# Side-chain substitutions in a minibinder against a grass globin

The target was a globin domain-containing protein from Poaceae.

Target sequence: MAFSEAQEELVLRSWKAMKPDSESIALKFFLRIFEIAPAAKPMFPFLRDAGEDAPLESHPKLKAHAVTVFVMACESATQLRKTGDVKVREATLRRLGATHVRAGVADAHFEVVKTALLDTIEGAVPEMWTPEMKAAWEEAYDQLAAAIKEEMKLAAAA

Starting binder sequence: PSFNFSEAAYAYAGYYSLGSLAIAASGDKEAYEEYLKILKELPEEEKEFFREFFKEYGLNFEDLL

This is the structural model for those sequences.
């Protein structure tokens, strides 16, 4: 499946609508990941030393981290057609792929992140959330994840 | 192969954003620590594209860690 010009326009339009509220939306994205996969939460060092009383919704380091990751993902999706089959530095991708293999990352873990992303965008811009908009974000996500999965296959075969 | 720095910056952003979350979802703490180590030990050339990307969006590289 290919990421079309029409799909790119949908991703760009929705991202432009979300961008002013990125911090709030990104926090919801991370909270949704933690809801689907609670084991993800203690992976983040800045969440381990906060008391259990600290509300995540106002946690400064979580908010800063979440907006950084969410903006990175969304901006990458808007630029996907420019970066087509251009390989990012092979050595870095090999290290990343090997780390994923060692962690036992499977399709199900990428699906957790995908589900959280789609749910988050639906919640953020429900007036734009058509079947076509969903398909555009699914394709963008799948192509971004495919590069990591390809490096995982290469690392496993070595 | 031709390599466009601007394209590389966005590709790195995608890989590190989604890749880190997939590792976190796996629940493997040692692997997540290795991901952080990879990020901290990136060659200066690769760190520079993160700095360029982050400046344009008002973000800080430290917040990725």
């Amino acid at each position: 499946m290919a990421f079309s010009e029409a799909q790119e326009e949908l991703v760009l339009r929705s991202w432009k609508a979300m961008k002013p509220d990125s911090e709030s939306i990104a926090l919801k994205f991370f909270l949704r990941i933690f809801e689907i996969a609670p084991a993800a939460k203690p992976m983040f060092p800045f969440l381990r030393d906060a008391g259990e009383d600290a509300p995540l919704e106002s946690h400064p380091k979580l908010k800063a981290h979440a907006v950084t990751v969410f903006v990175m993902a969304c901006e990458s999706a808007t630029q996907l057609r420019k970066t087509g089959d251009v390989k990012v530095r092979e050595a870095t991708l090999r290290r990343l792929g090997a780390t994923h293999v060692r962690a036992g990352v499977a399709d199900a873990h990428f699906e957790v992140v995908k589900t959280a992303l789609l749910d988050t965008i639906e919640g953020a811009v429900p007036e734009m959330w058509t079947p076509e908009m969903k398909a555009a974000w699914e394709e963008a996500y799948d192509q971004l994840a495919a590069a990591i999965k390809e490096e995982m296959k290469l690392a496993a075969a070595a | 192969p031709s390599f466009n720095f601007s394209e590389a910056a966005y590709a790195y952003a995608g890989y590190y954003s989604l890749g880190s979350l997939a590792i976190a979802a796996s629940g493997d703490k040692e692997a997540y620590e290795e991901y952080l180590k990879i990020l901290k030990e990136l060659p200066e050339e690769e760190k520079e594209f993160f700095r360029e990307f982050f400046k344009e969006y008002g973000l800080n590289f430290e917040d990725l860690l």

All structures and outcomes here reflect a computed view of the interface, and none was measured at the bench.

## The second helix and the buried core

Trial 1 changed binder Glu34 to Arg and Leu36 to Glu; the old residues touched target Thr99 and Pro45, respectively. Predicted binding was reduced relative to the starting design. Arg34 only grazed target Ala103, Glu36 scarcely reached Pro45, and the binder shifted, suggesting poorer support for its second helix.

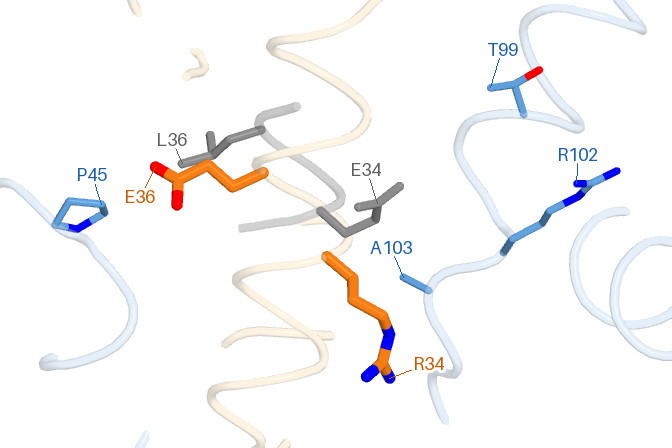
Glu34 to Arg and Leu36 to Glu, with old side chains gray, new ones orange, and target Pro45, Thr99, Arg102 and Ala103 blue. The close-ups each come from a single predicted structure, whose polar contacts are dashed; the description keeps to bonds found in a majority of the models.

Trial 2 changed Leu18 to Met and Phe53 to Asn. The leucine had rested against target Tyr141 and Leu144, the phenylalanine against Met72 and Glu75. Predicted binding was essentially unchanged, and neither substitution was kept. Met18 additionally reached target Phe29 and Ala73, perhaps offsetting the packing that Asn53 gave up.

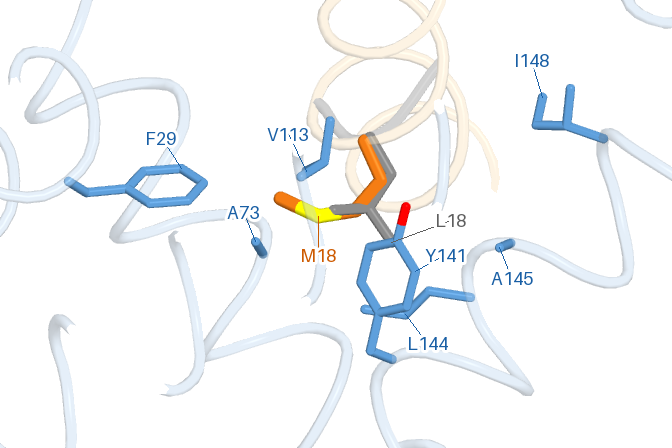
Leu18 to Met among target Phe29, Ala73, Tyr141 and Leu144.

## Along the target helix bearing Glu75

Trial 3 combined Tyr10 to Asn with Asp28 to Phe. Tyr10 had contacted target Glu75 and Gln79, with a backbone hydrogen bond to Ser76, while Asp28 touched target Ala103. The result was a large predicted loss. Asn10 retained only Gln79, and Phe28 added target Arg102. Removing the tyrosine ring or placing a hydrophobic group in a loop may have been costly.

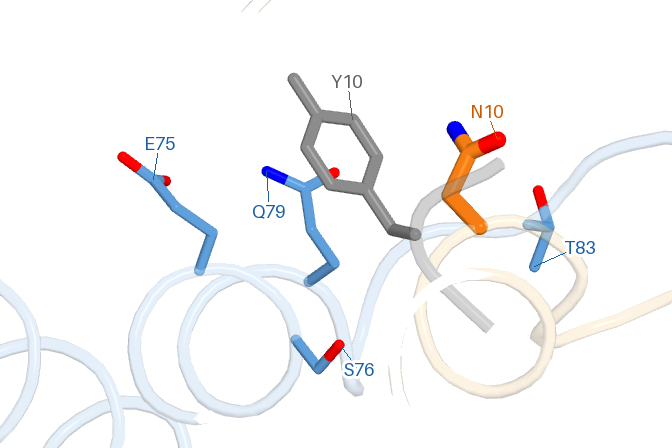
Tyr10 to Asn beside target Glu75, Ser76 and Gln79.

In trial 4, the substitutions were Glu41 to Asn and Leu59 to Phe. Glu41 had formed a salt bridge with target Arg95, and Leu59 lay against target Thr68 and Val71. The predicted effect was strongly negative. Asn41 had no lasting contact, Phe59 moved to target Val67, and binder Asp63 lost its backbone hydrogen bond to target His65. Both the missing charge pair and the disturbed loop were plausible causes.

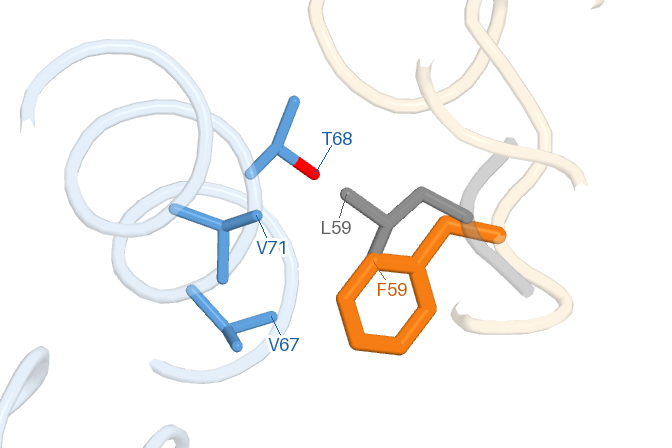
Leu59 to Phe near target Val67, Thr68 and Val71.

Trial 5, still on the starting design, changed Ile23 to Leu and Tyr57 to Arg. Ile23 had touched target His100; Tyr57 had met target Val71 and hydrogen-bonded to Glu75. Predicted binding was improved, making this the best design so far. Leu23 reached target Thr99 as well as His100, and Arg57 formed a salt bridge with Glu75. Better shape fit or complementary charge could have contributed.

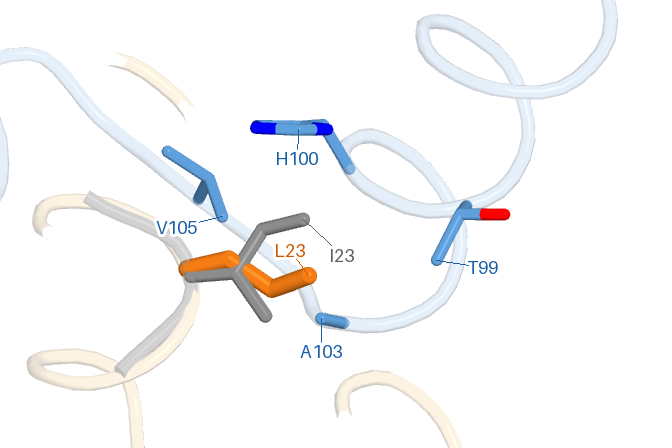
Ile23 to Leu beside target Thr99, His100 and Ala103.

Trial 6 changed Glu34 to Arg, beside target Thr99, and Arg57 to Val, at the salt bridge with target Glu75. The pair was predicted to diminish binding sharply and was dropped. Val57 still touched Glu75 but could not pair with its charge, Arg34 only brushed target Arg102, and binder Glu41 lost its bridge to target Arg95. Poorer charge matching was a likely reason.

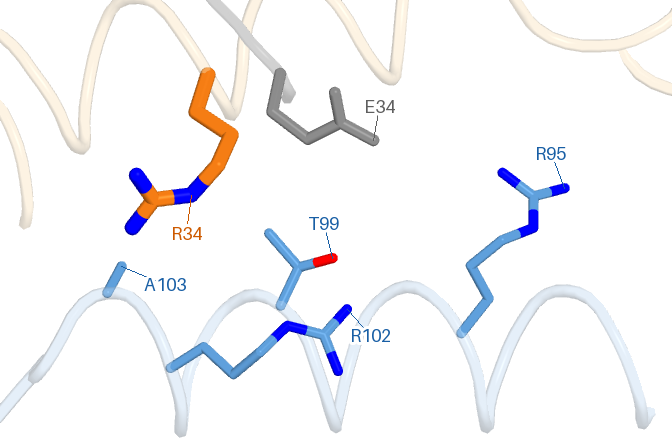
Glu34 to Arg near target Arg95, Thr99 and Arg102.

## The hydrophobic pocket and its walls

Trial 7 paired Leu21 to Trp with Pro43 to Tyr. Leu21 had sat among target Phe29, Phe30, Ile33, Val69 and Val113, while Pro43 skimmed target Arg89 and Thr92. Predicted binding was greatly reduced. Trp21 kept the same neighbours, Tyr43 found no stable partner, and binder Phe50 and Phe54 lost contacts. The bulky indole may have crowded the pocket, or the loop may have needed proline's rigidity.

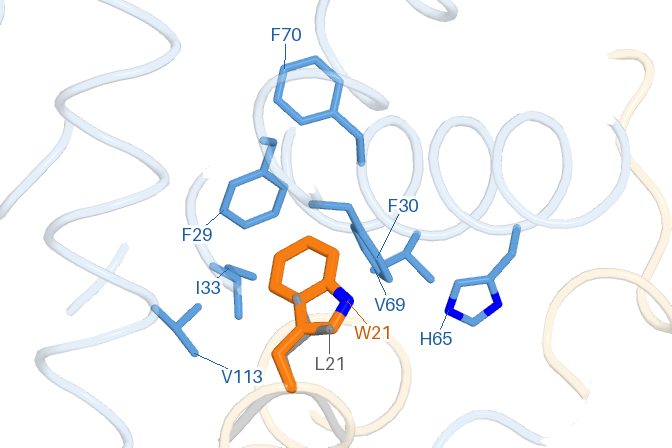
Leu21 to Trp among target Phe29, Phe30, Ile33, Val69 and Val113.

Trial 8 changed Ala13 to Phe and Tyr35 to Gln. Ala13 had lightly touched target Met72 and Ser76, and Tyr35 leaned on target Leu96. A predicted loss followed. Phe13 settled against Met72, but Gln35 scarcely reached Leu96, and binder Tyr15 lost target Leu96 and Glu151. Thinner packing around Leu96 in this combination was a possible cause.

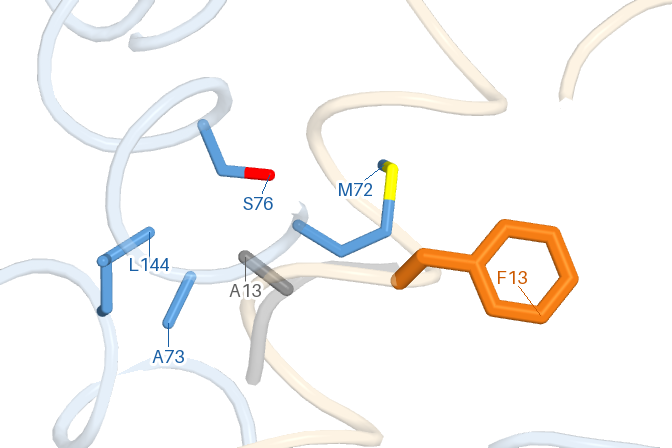
Ala13 to Phe beside target Met72, Ala73 and Ser76.

Trial 9 made the substitutions Ala24 to Gly and Ile38 to Glu. The alanine had fitted against target Ala40, Met43 and Phe44, the isoleucine against Arg95 and Leu96. The predicted effect was negative. Gly24 made only faint contacts, and Glu38 hydrogen-bonded to target Thr99, which probably did not repay the lost nonpolar packing.

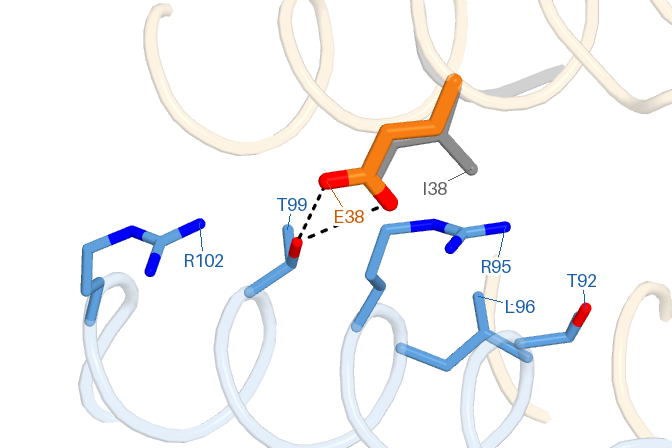
Ile38 to Glu near target Arg95, Leu96 and Thr99.

Trial 10 combined Ala13 to Phe, near target Met72 and Ser76, with Asp28 to Asn, against target Ala103. Predicted binding was about the same, so the trial 5 design remained the best so far. Phe13 again met Met72 and Asn28 kept Ala103, consistent with a largely undisturbed interface.

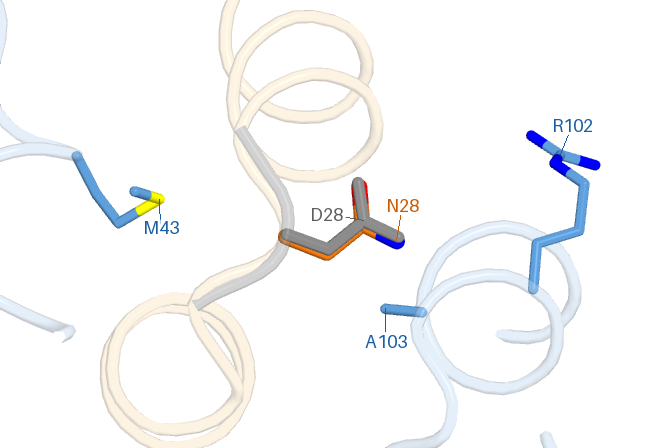
Asp28 to Asn near target Met43, Arg102 and Ala103.

Trial 11 changed Gly14 to Lys and Tyr35 to Gln. Gly14 had been just within reach of target Leu144 and Ile148, and Tyr35 contacted target Leu96. The pair was predicted to boost binding and was carried forward. Lys14 lay along target Leu144, Ala147 and Ile148, while Gln35 only grazed Leu96 and Thr99. Lysine's long hydrocarbon stem may have filled a gap and steadied the helix, although it was never tested alone.

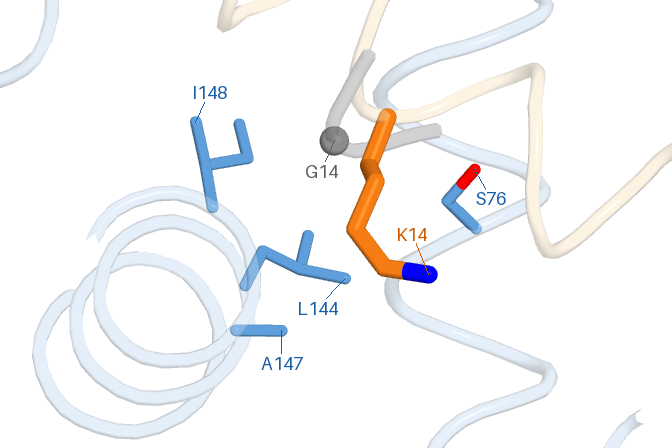
Gly14 to Lys beside target Leu144, Ala147 and Ile148.

Trial 12 changed Ala13 to Phe and Tyr16 to Phe, at positions touching target Met72 and Leu96, respectively. This brought a predicted gain, and both substitutions joined the best design so far. Phe13 spanned target Met72 and Glu75, and Phe16 kept Leu96. Since Phe13 had brought no gain in earlier pairings, the benefit may have depended on removing the Tyr16 hydroxyl or on the changed neighbouring residues.

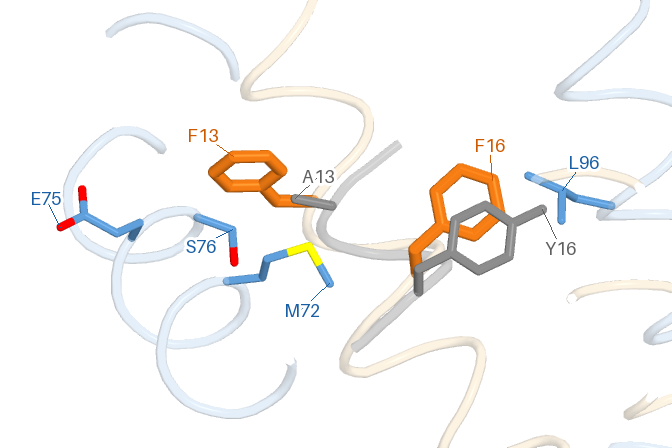
Ala13 to Phe and Tyr16 to Phe with target Met72, Glu75, Ser76 and Leu96.

## The flanking helices and the rim

Trial 13 changed Tyr15 to Phe and Phe54 to Tyr. Tyr15 had contacted target Leu93, Leu96, Ile148 and Glu151, and Phe54 target Thr68 and Met72. The predicted effect was neutral, and neither was retained. Phe15 added target Gly97 and His100; Tyr54 lost Met72 but hydrogen-bonded to the Thr68 backbone. The rings seemed to matter more than the hydroxyls.

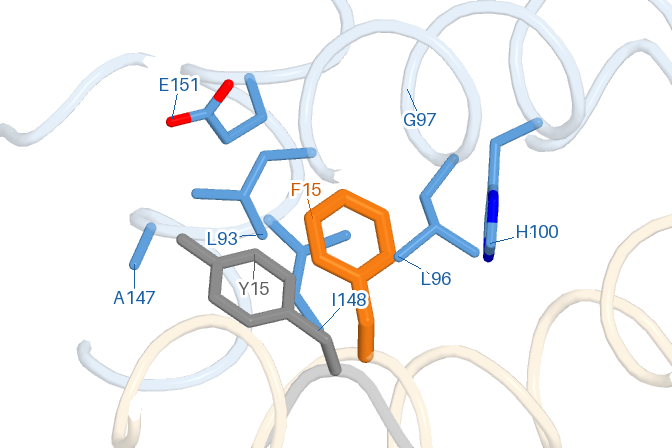
Tyr15 to Phe among target Leu93, Leu96, His100 and Ile148.

Trial 14 paired Gly27 to Asp with Glu30 to Asp. Gly27 had brushed target Ala39 and Met43, while Glu30 had no consistent partner. Predicted binding was effectively unchanged, and the pair was set aside. Asp27 rested against Ala39 and Asp30 stayed free, suggesting that these peripheral positions contributed little.

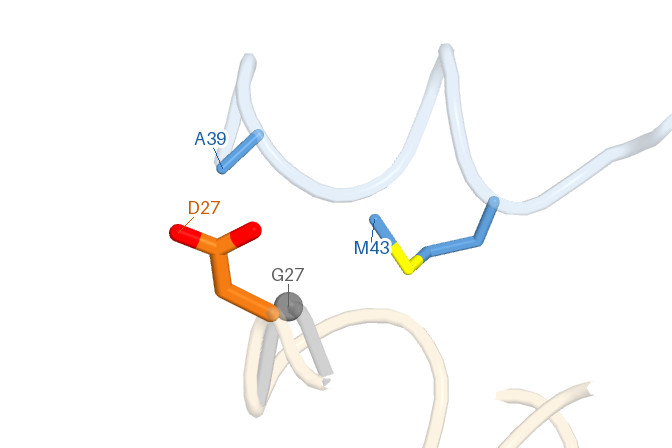
Gly27 to Asp beside target Ala39 and Met43.

In trial 15, the substitutions were Tyr12 to Phe, against target Val88 and Thr92, and Ile38 to Met, against target Arg95 and Leu96. Predicted binding was sharply reduced. Both new residues kept those partners, and although some first-helix contacts rearranged, the contacts did not explain so large a loss.

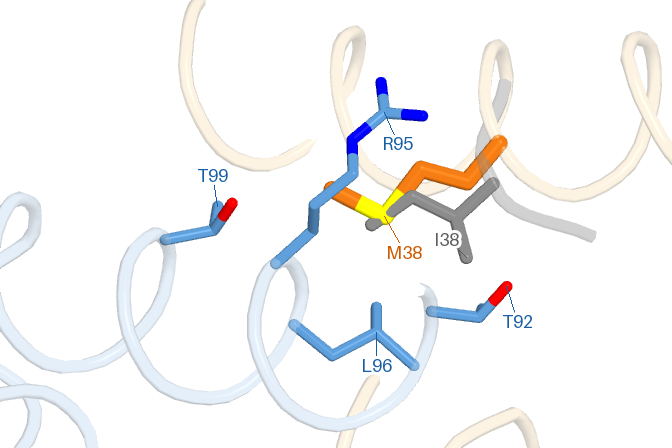
Ile38 to Met near target Thr92, Arg95, Leu96 and Thr99.

Trial 16 changed Glu7 to Gln and Ala24 to Arg. Glu7 had skimmed target Thr83 and Val86, and Ala24 nestled among target Ala40, Met43 and Phe44. A large predicted loss resulted. Gln7 met Val86 more fully, Arg24 lost Ala40, and binder Phe13 and Tyr15 also gave up contacts. A long, charged side chain probably suited alanine's small nonpolar niche poorly, though Gln7 could have contributed.

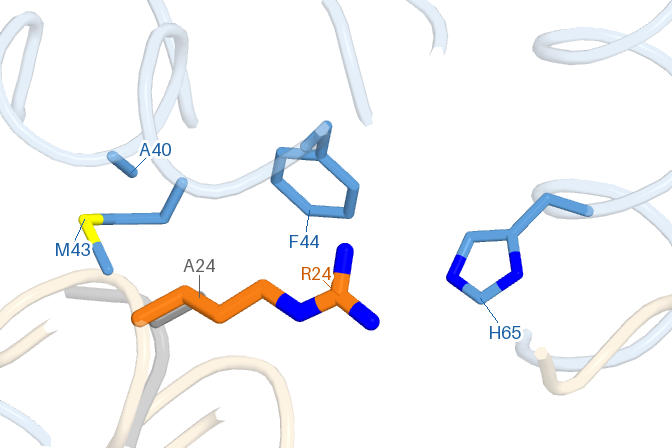
Ala24 to Arg among target Ala40, Met43, Phe44 and His65.

Trial 17 changed Phe13 to Met and Lys37 to Gly. Phe13 had covered target Met72 and Glu75, while Lys37 only grazed target Arg95. There was no clear predicted gain or loss, so neither was kept. Met13 held on to Met72 and Gly37 made no lasting contact; methionine apparently could stand in for the ring.

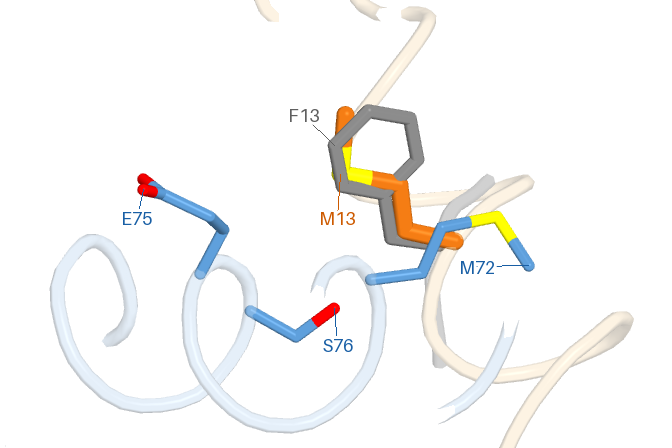
Phe13 to Met beside target Met72, Glu75 and Ser76.

## The whole interface

The best design overall came from trial 12, with predicted binding greatly improved over the start. It carried Ala13 to Phe, Gly14 to Lys, Tyr16 to Phe, Ile23 to Leu, Tyr35 to Gln and Tyr57 to Arg.

Final binder sequence: PSFNFSEAAYAYFKYFSLGSLALAASGDKEAYEEQLKILKELPEEEKEFFREFFKERGLNFEDLL

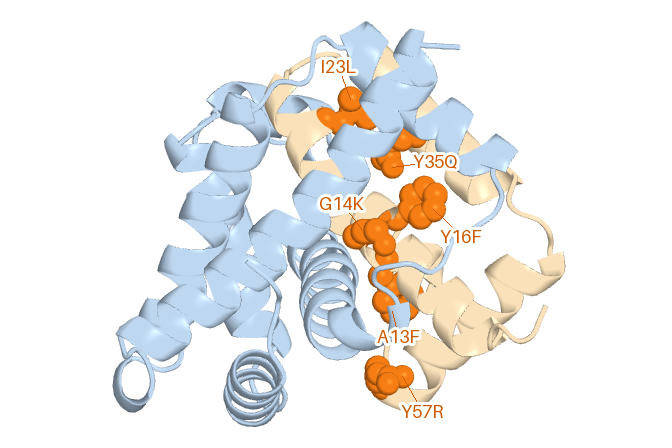
The final complex, with the target pale blue, the binder pale orange and the side chains that differ from the start as orange spheres.

The predictions favored a binder whose first helix filled the target's hydrophobic pocket. Binder Leu18 met target Tyr141 and Leu144, Leu21 sat by target Phe29, Phe30 and Ile33, and small Ala24 fitted against target Met43 and Phe44. Aromatic rings at binder positions 10, 12, 13, 15 and 16 covered the flanks, Lys14 stretched toward target Ile148, and Leu23 met target His100.

Around this core, the predictions favored acidic binder residues at 34 and 41 facing target Arg95, isoleucine at 38, and nonpolar packing along target Val67 to Met72. Arginine at 57 was part of a predicted gain, though its bridge to target Glu75 did not persist in the final model.

Because substitutions came in pairs, individual warnings remained inferences. The predictions disfavored designs with extra bulk at binder positions 21 or 59, glycine or arginine at 24, arginine at 34, a short polar residue at 10, or no charge at 41. Even the conservative pair at 12 and 38 fared badly, so preserved contacts alone did not ensure preserved predicted binding.